# Designing a minibinder for a bacterial hexapeptide transferase

The starting design is a 69-residue minibinder that lays its first strand alongside a strand of its target, a bacterial transferase hexapeptide family protein, and rests its first helix against the neighboring surface. All structures and binding effects described here come from computational prediction, and none from laboratory measurement.

Target sequence: MADKLYYLNKIMNGCDLYHEVNLPHYFTLDHPVGSVMGRAEYGEGFSFGQNCTVGNNKGIYPVLGENVRMCANSSIIGNCRIGDNVIIGANSGVKDEDVPDNSIVFGYSPHLIIKAKR

Starting design: GIRVTMRVDPKEGASKDDLRYFINSVIQLVSAKEQNGLKGVTPETLKQEIEAIAEEYLLGVDIKELIIN

In silico complex, binder last:
Amino acid sequence: MADKLYYLNKIMNGCDLYHEVNLPHYFTLDHPVGSVMGRAEYGEGFSFGQNCTVGNNKGIYPVLGENVRMCANSSIIGNCRIGDNVIIGANSGVKDEDVPDNSIVFGYSPHLIIKAKR
Amino acid sequence: GIRVTMRVDPKEGASKDDLRYFINSVIQLVSAKEQNGLKGVTPETLKQEIEAIAEEYLLGVDIKELIIN
């Protein structure tokens, strides 16, 4: 019991995750340093790299499908429906925009380049 | 770099806070290892440290799958 309280205190003091974040039960951390996973709906198989951000915009939070992968320094912000089997490319940002299933995304909203995955 | 893939379920009757705290703890552990240049880290030692988080701190989680690359 005492060990659990000590550990919980350490987590709360050093954690960058928001209290209401519910990551899926199956996930991948790919060099997760610097990342901030905010309030969103996260599908199973979610994967993120370093310096990634998922966050809301004006109280609207993203909804991510299954097997979404965020490459390094990517972001998903606000009113986004991200489909299943989507890769958000390195240094790319989706803001208030939907991405269809089976896509790879480059660039920044509103000028995204969205290509079909092989 | 380190990639950790996990499947983790809450144990029956466990607080859902346990799962959230466990996952946050794994993220912090991996981040600290990376900030220290992965000194002394092997897949085997990291796996043992991750599994120890649940046991030593009495978190009600069941690690179904743990793959470190």
């Amino acid at each position: 019991m005492a060990d659990k309280l000590y550990y919980l205190n350490k987590i709360m003091n050093g954690c960058d995750l928001y209290h209401e974040v519910n990551l899926p039960h199956y996930f991948t951390l790919d060099h997760p340093v610097g990342s901030v996973m905010g309030r969103a709906e996260y599908g199973e198989g979610f994967s993120f790299g370093q310096n990634c951000t998922v966050g809301n915009n004006k109280g609207i939070y993203p909804v991510l499908g299954e097997n979404v992968r965020m490459c390094a320094n990517s972001s998903i912000i606000g009113n986004c429906r991200i489909g299943d089997n989507v890769i958000i490319g390195a240094n790319s940002g989706v803001k208030d925009e939907d991405v269809p299933d089976n896509s790879i995304v480059f660039g920044y909203s509103p000028h995204l380049i969205i290509k079909a995955k092989r | 770099g380190i990639r950790v893939t996990m499947r983790v379920d809450p144990k029956e009757g466990a607080s859902k806070d346990d799962l959230r705290y466990f996952i946050n703890s794994v993220i912090q552990l991996v981040s600290a290892k990376e900030q220290n240049g992965l000194k002394g880290v092997t897949p085997e030692t990291l796996k043992q440290e991750i599994e120890a988080i649940a046991e030593e701190y009495l978190l009600g989680v069941d690690i179904k799958e743990l793959i470190i690359n």

Binder residues Ile2, Val4, Met6 and Val8 form backbone hydrogen bonds with target His31, Leu29, Phe27 and His25, respectively. Each step makes one edit to the baseline, the best binder so far.

## The first helix

Step 1. Binder Val30 rests against target Pro32. Is p.Val30Ile predicted to weaken binding?

Result: No, predicted binding strengthens, and the edit joins the baseline. Ile30 contacts target Leu29, while binder Val8 gains contact with target Phe27. The extra carbon probably fills this nonpolar patch more snugly.

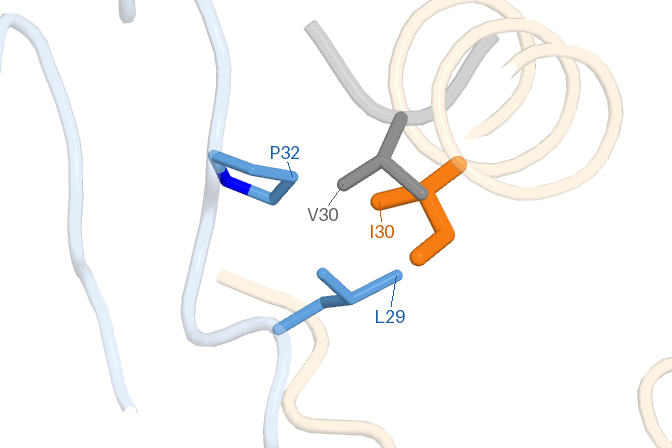
The p.Val30Ile site, with the old side chain in gray, the new one in orange, and target Leu29 and Pro32 in blue. Only one of the repeated predictions is pictured each time, with dashes for its possible hydrogen bonds; the discussion ignores those that don't recur across predictions.

Step 2. Binder Tyr21 only grazes target Asn9. Should someone ordering p.Tyr21Met expect better or worse binding than the baseline?

Result: Neither; predicted binding is about the same, and the baseline stands. Met21 just brushes target Ile11, suggesting that neither side chain contributes much.

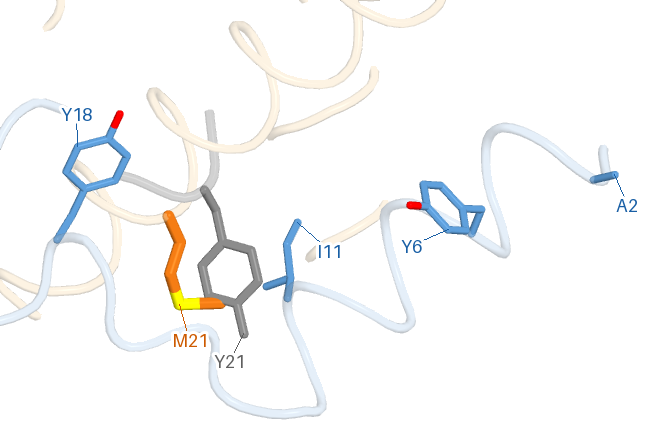
The p.Tyr21Met site with target Ala2, Tyr6, Ile11 and Tyr18.

Step 3. Binder Leu19 lightly touches target Leu23 and His25. True or false: p.Leu19Gln is predicted to bind less tightly than the baseline.

Result: False; it is predicted to bind more tightly and is carried forward. Gln19 forms a hydrogen bond to the backbone of target Pro24. A slender, flexible amide seems well suited to this exposed backbone, to which a leucine side chain cannot hydrogen-bond.

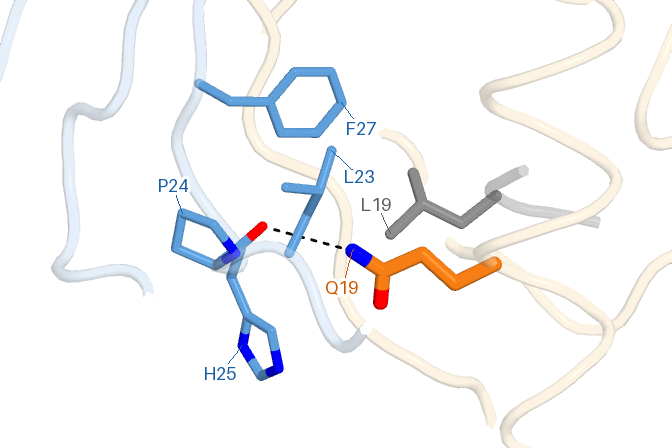
The p.Leu19Gln site with target Leu23, Pro24, His25 and Phe27.

Step 4. The binder's own Leu29 has no consistent contact with the target. Does p.Leu29Pro weaken modelled binding?

Result: Yes, modelled binding falls sharply, and leucine stays. Proline finds no steady partner either, but the binder shifts. Its Ile27, Ile30 and Glu34 lose interactions with target Pro32, Leu29 and His31, respectively, and its Arg3 nears the like-charged target Arg69, although its first residues gain hydrogen bonds to His31. Lacking a backbone amide hydrogen, proline probably distorts the helix.

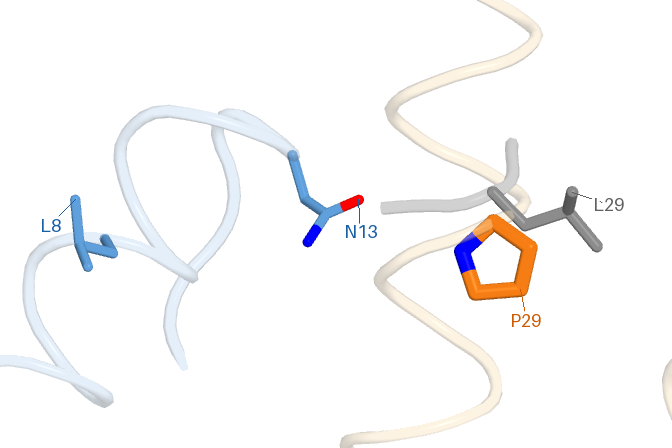
The p.Leu29Pro site with target Leu8 and Asn13.

Step 5. Binder Gln19 hydrogen-bonds to the backbone of target Pro24. Is p.Gln19Tyr expected to bind better or worse than the baseline?

Result: Worse; predicted binding drops, so glutamine remains. Tyr19 lies against target Pro24 and His25 and hydrogen-bonds to the backbone of both. These added contacts do not explain the loss, though a rigid ring may be harder to accommodate than a slim amide.

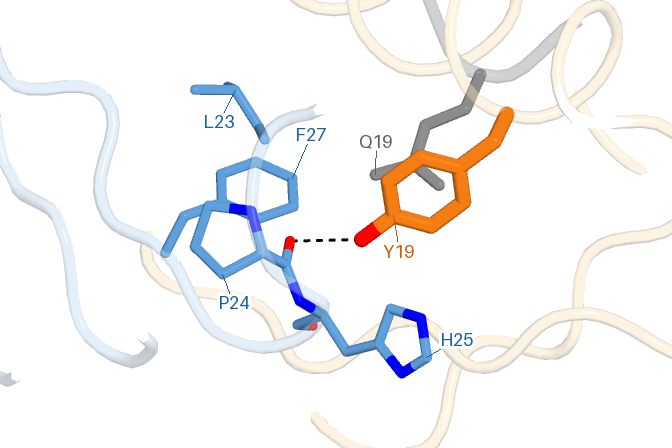
The p.Gln19Tyr site with target Leu23, Pro24, His25 and Phe27.

## The paired strand and the two helices

Step 6. Binder Val4 pairs with target Leu29, backbone to backbone. True or false: p.Val4Asp is predicted to bind less tightly than the baseline.

Result: True; predicted binding is far weaker, and the edit is dropped. The binder cannot be placed reliably, so its new contacts are unknown. Aspartate is a poor strand former and would bring charge beside a nonpolar leucine, either of which could undermine the pairing.

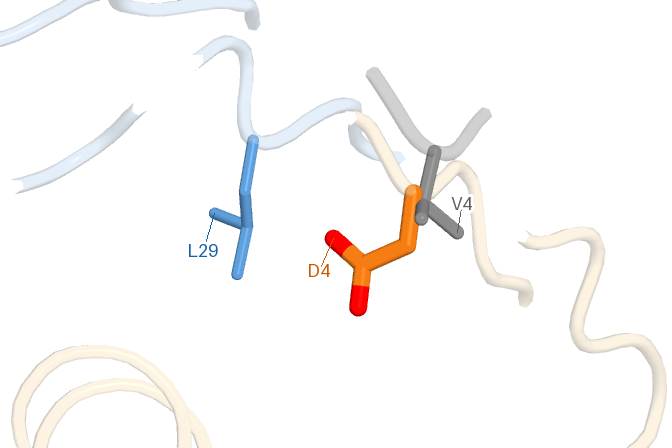
The p.Val4Asp site with target Leu29.

Step 7. Binder Tyr57, in the second helix, touches target Tyr7 in the starting design but has no steady partner in the baseline. Does p.Tyr57Leu weaken computed binding?

Result: No, computed binding looks unaffected, and the baseline is unchanged. Leu57 skims target Lys4, and binder Tyr21 picks up target Met12. The ring at position 57 appears dispensable.

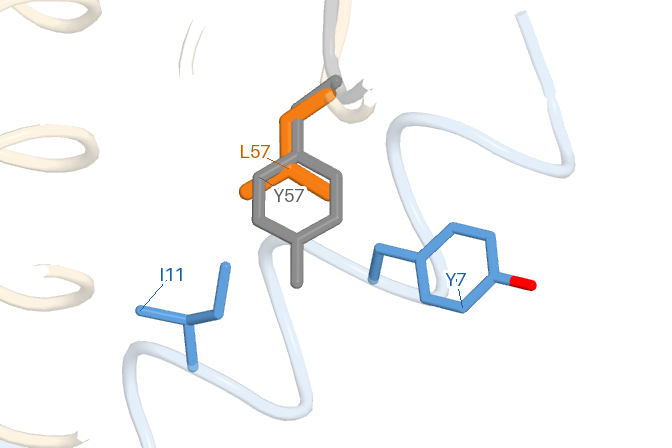
The p.Tyr57Leu site with target Tyr7 and Ile11, the old binder overlaid on the new pose.

Step 8. Binder Arg20, in the first helix, lies against target Leu17 and His19 and hydrogen-bonds to the latter's backbone. Would you expect better or worse binding from p.Arg20Gln?

Result: Worse; modelled binding declines, and arginine stays. Gln20 hydrogen-bonds to the backbone of target Tyr18, His19 and Val21 and leans on Val21. Those bonds apparently cannot replace arginine's long packing surface or its charge.

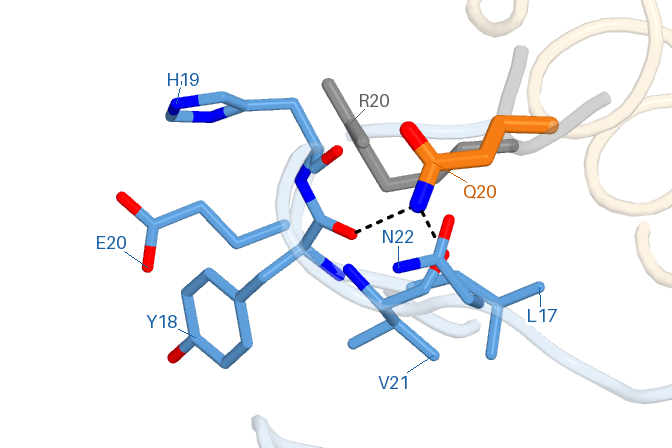
The p.Arg20Gln site with target Leu17, Tyr18, His19 and Val21.

Step 9. Binder Arg3, on the paired strand, contacts target Thr28 and Asp30. True or false: p.Arg3Trp loosens predicted binding.

Result: True; the predicted loss is large, and the edit is discarded. Trp3 keeps only Thr28. The binder moves, losing Gln19's bond to target Pro24 and Asn24's contact with target Leu17. A flexible, positive side chain likely suits the acidic Asp30 better than a bulky neutral ring does.

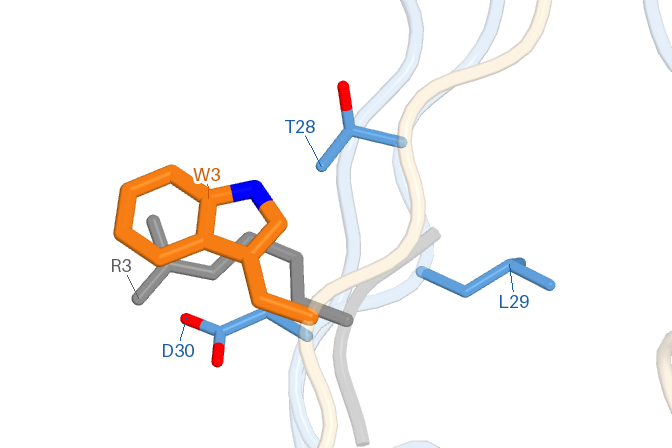
The p.Arg3Trp site with target Thr28, Leu29 and Asp30, the old binder overlaid on the new pose.

Step 10. Binder Glu49, in the second helix, makes no lasting target contact. Is p.Glu49Tyr predicted to weaken binding?

Result: Yes, it is, and glutamate remains. Tyr49 scarcely reaches target Met1, while binder Asn24 loses contact with target Leu17. The effect may be indirect, as the local contacts offer no clear cause.

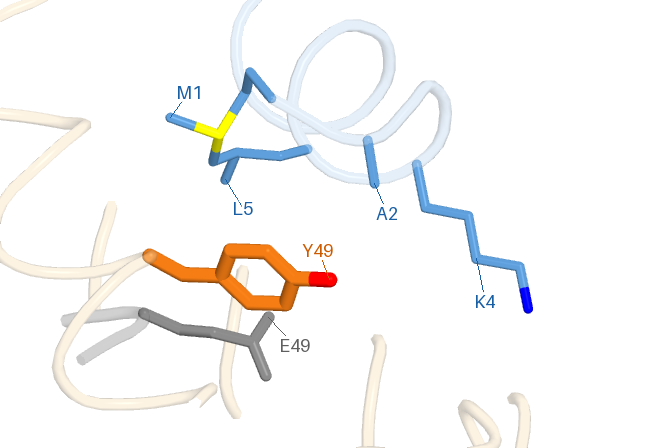
The p.Glu49Tyr site with target Met1, Ala2, Lys4 and Leu5.

Step 11. Binder Val4 hydrogen-bonds through its backbone to target Leu29. If you order p.Val4Tyr, should you expect better or worse binding than the baseline?

Result: Worse; computed binding drops, and valine stays. Tyr4 keeps the backbone bond and presses against Leu29, but the binder repositions. Its Thr5 and Ile30 lose packing with target Thr28 and Leu29, and its Asp9 loses a hydrogen bond to target His25. Together with the aspartate result, this suggests a need for a compact, nonpolar side chain.

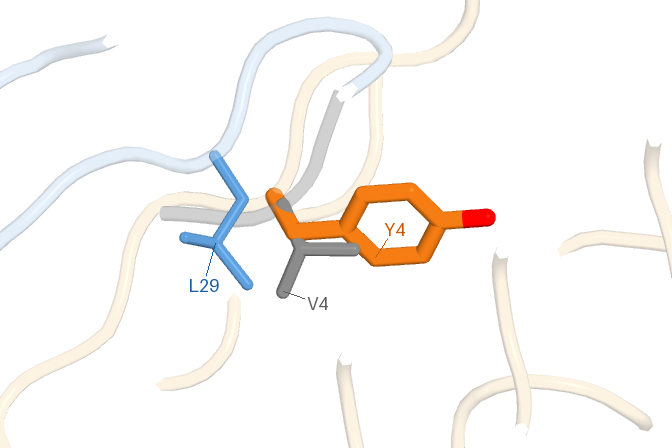
The p.Val4Tyr site with target Leu29, the old binder overlaid on the new pose.

## Around target Pro32 and the periphery

Step 12. Binder Glu34, in the first helix, touches and hydrogen-bonds to target His31. True or false: p.Glu34Ile is modelled to bind less tightly than the baseline.

Result: False; modelled binding is roughly equal, and the baseline holds. Ile34 still contacts His31 without the hydrogen bond, so packing may be enough here.

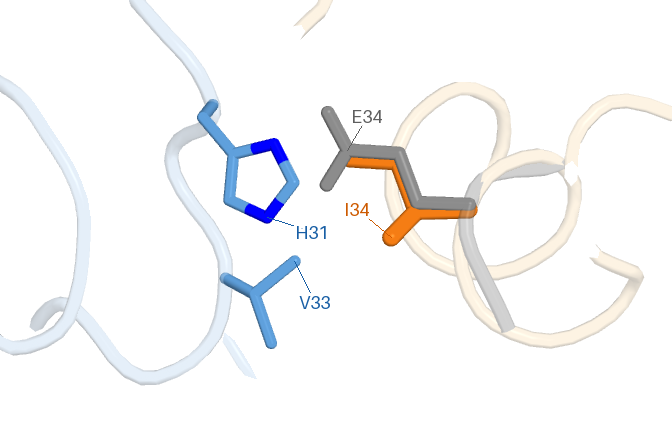
The p.Glu34Ile site with target His31 and Val33, the old binder overlaid on the new pose.

Step 13. Binder Ile27, in the same helix, nestles among target Cys15, Leu29 and Pro32. Does p.Ile27Val weaken predicted binding?

Result: Yes, it does, so isoleucine is retained. Val27 reaches the same residues but, being a carbon smaller, probably fills the nonpolar space less completely.

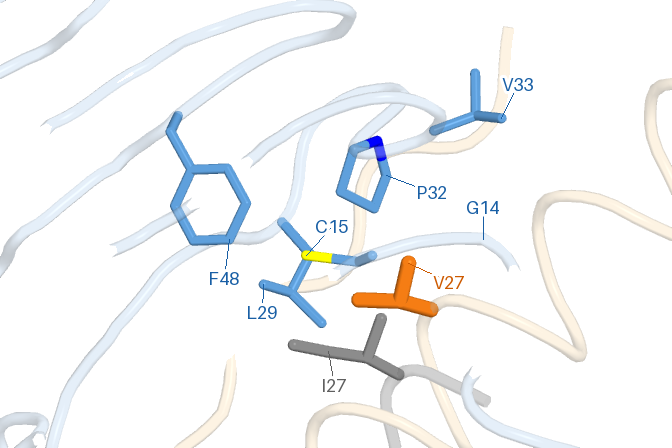
The p.Ile27Val site with target Cys15, Leu29, Pro32 and their neighbors.

Step 14. Binder Leu58 sits in a loop with no stable target contact. Is p.Leu58Lys expected to bind better or worse than the baseline?

Result: Better; predicted binding improves greatly, and the edit enters the baseline. Lys58 has no stable target contact either. Elsewhere, binder Val4 gains packing against target Leu29, binder Arg7 moves from target Tyr26 to His25, and binder Asp9 loses its hydrogen bond to that histidine. Lysine may suit an exposed loop better, but the contacts do not explain so large a gain.

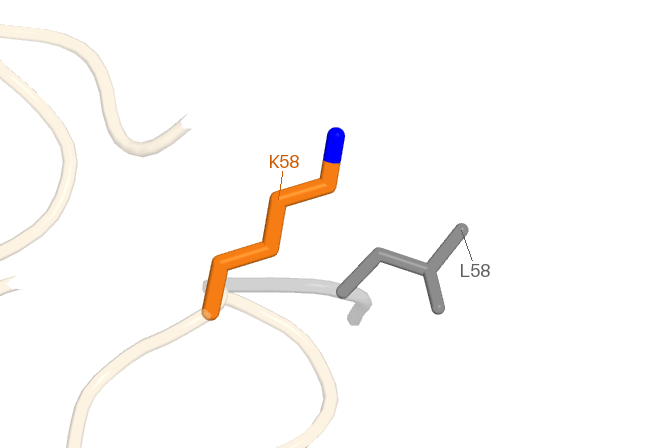
The p.Leu58Lys site, with the old binder overlaid on the new pose and no target residue near enough to draw.

Step 15. Binder Ser31, in the first helix, makes only glancing contact with target Val33. True or false: p.Ser31Leu is predicted to bind less tightly than the baseline.

Result: True; predicted binding is much weaker, and serine stays. Leu31 settles against Val33. Binder Val4, Arg7 and Asp9 revert to their earlier contacts, binder Pro10 meets target His25, and binder Gln19 loses a hydrogen bond to the backbone of target Leu23. The larger side chain may nudge the whole interface out of its better arrangement.

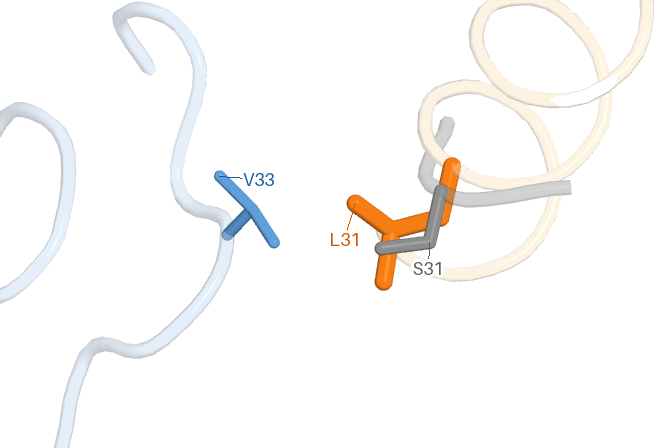
The p.Ser31Leu site with target Val33.

Step 16. Binder Lys64, on the second strand, brushes target Tyr26. Does p.Lys64Arg weaken modelled binding?

Result: No, modelled binding looks unchanged, and lysine is kept. Arg64 offers the same charge and the same faint contact, which probably accounts for the tie.

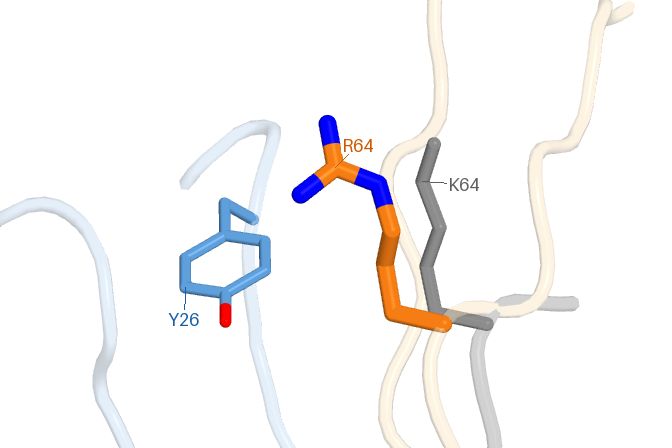
The p.Lys64Arg site with target Tyr26.

## The whole interface

The best design carries p.Leu19Gln, p.Val30Ile and p.Leu58Lys. It is predicted to bind far better than the starting design, with a confidently modelled interface.

Final design: GIRVTMRVDPKEGASKDDQRYFINSVIQLISAKEQNGLKGVTPETLKQEIEAIAEEYKLGVDIKELIIN

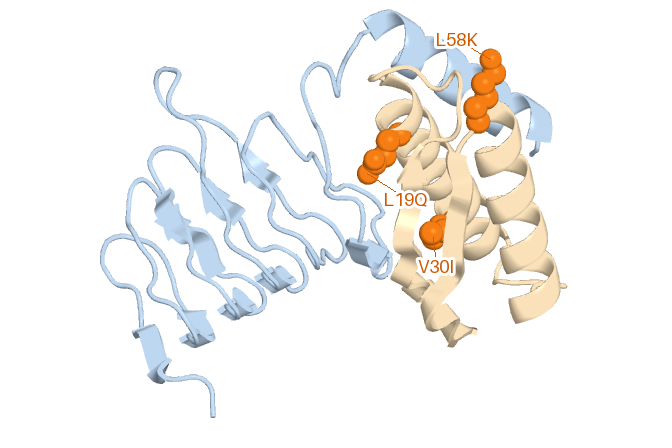
The final complex, with the target in pale blue, the binder in pale orange and the side chains that differ from the start as orange spheres.

The predictions favor a binder strand that pairs with the target from His25 to His31 through binder positions 2, 4, 6 and 8. Compact, nonpolar valine suits position 4, and arginine at position 3 forms a salt bridge with target Asp30 in the final model.

On the binder's first helix, they favor isoleucines at 27 and 30 over target Leu29 and Pro32, a slim polar glutamine at 19 for the target backbone at Leu23 and Pro24, a long arginine at 20 against target His19, and a small serine at 31. Away from the target, lysine is preferred to leucine at 58, while positions 21, 34, 57 and 64 tolerate the replacements tried.

The predictions disfavor proline within the first helix, aspartate at 4, bulky replacements at 3, 4, 19, 31 and 49, and shorter side chains at 20 and 27. Extra contacts at one residue can accompany weaker predicted binding, so judge each edit by the whole interface.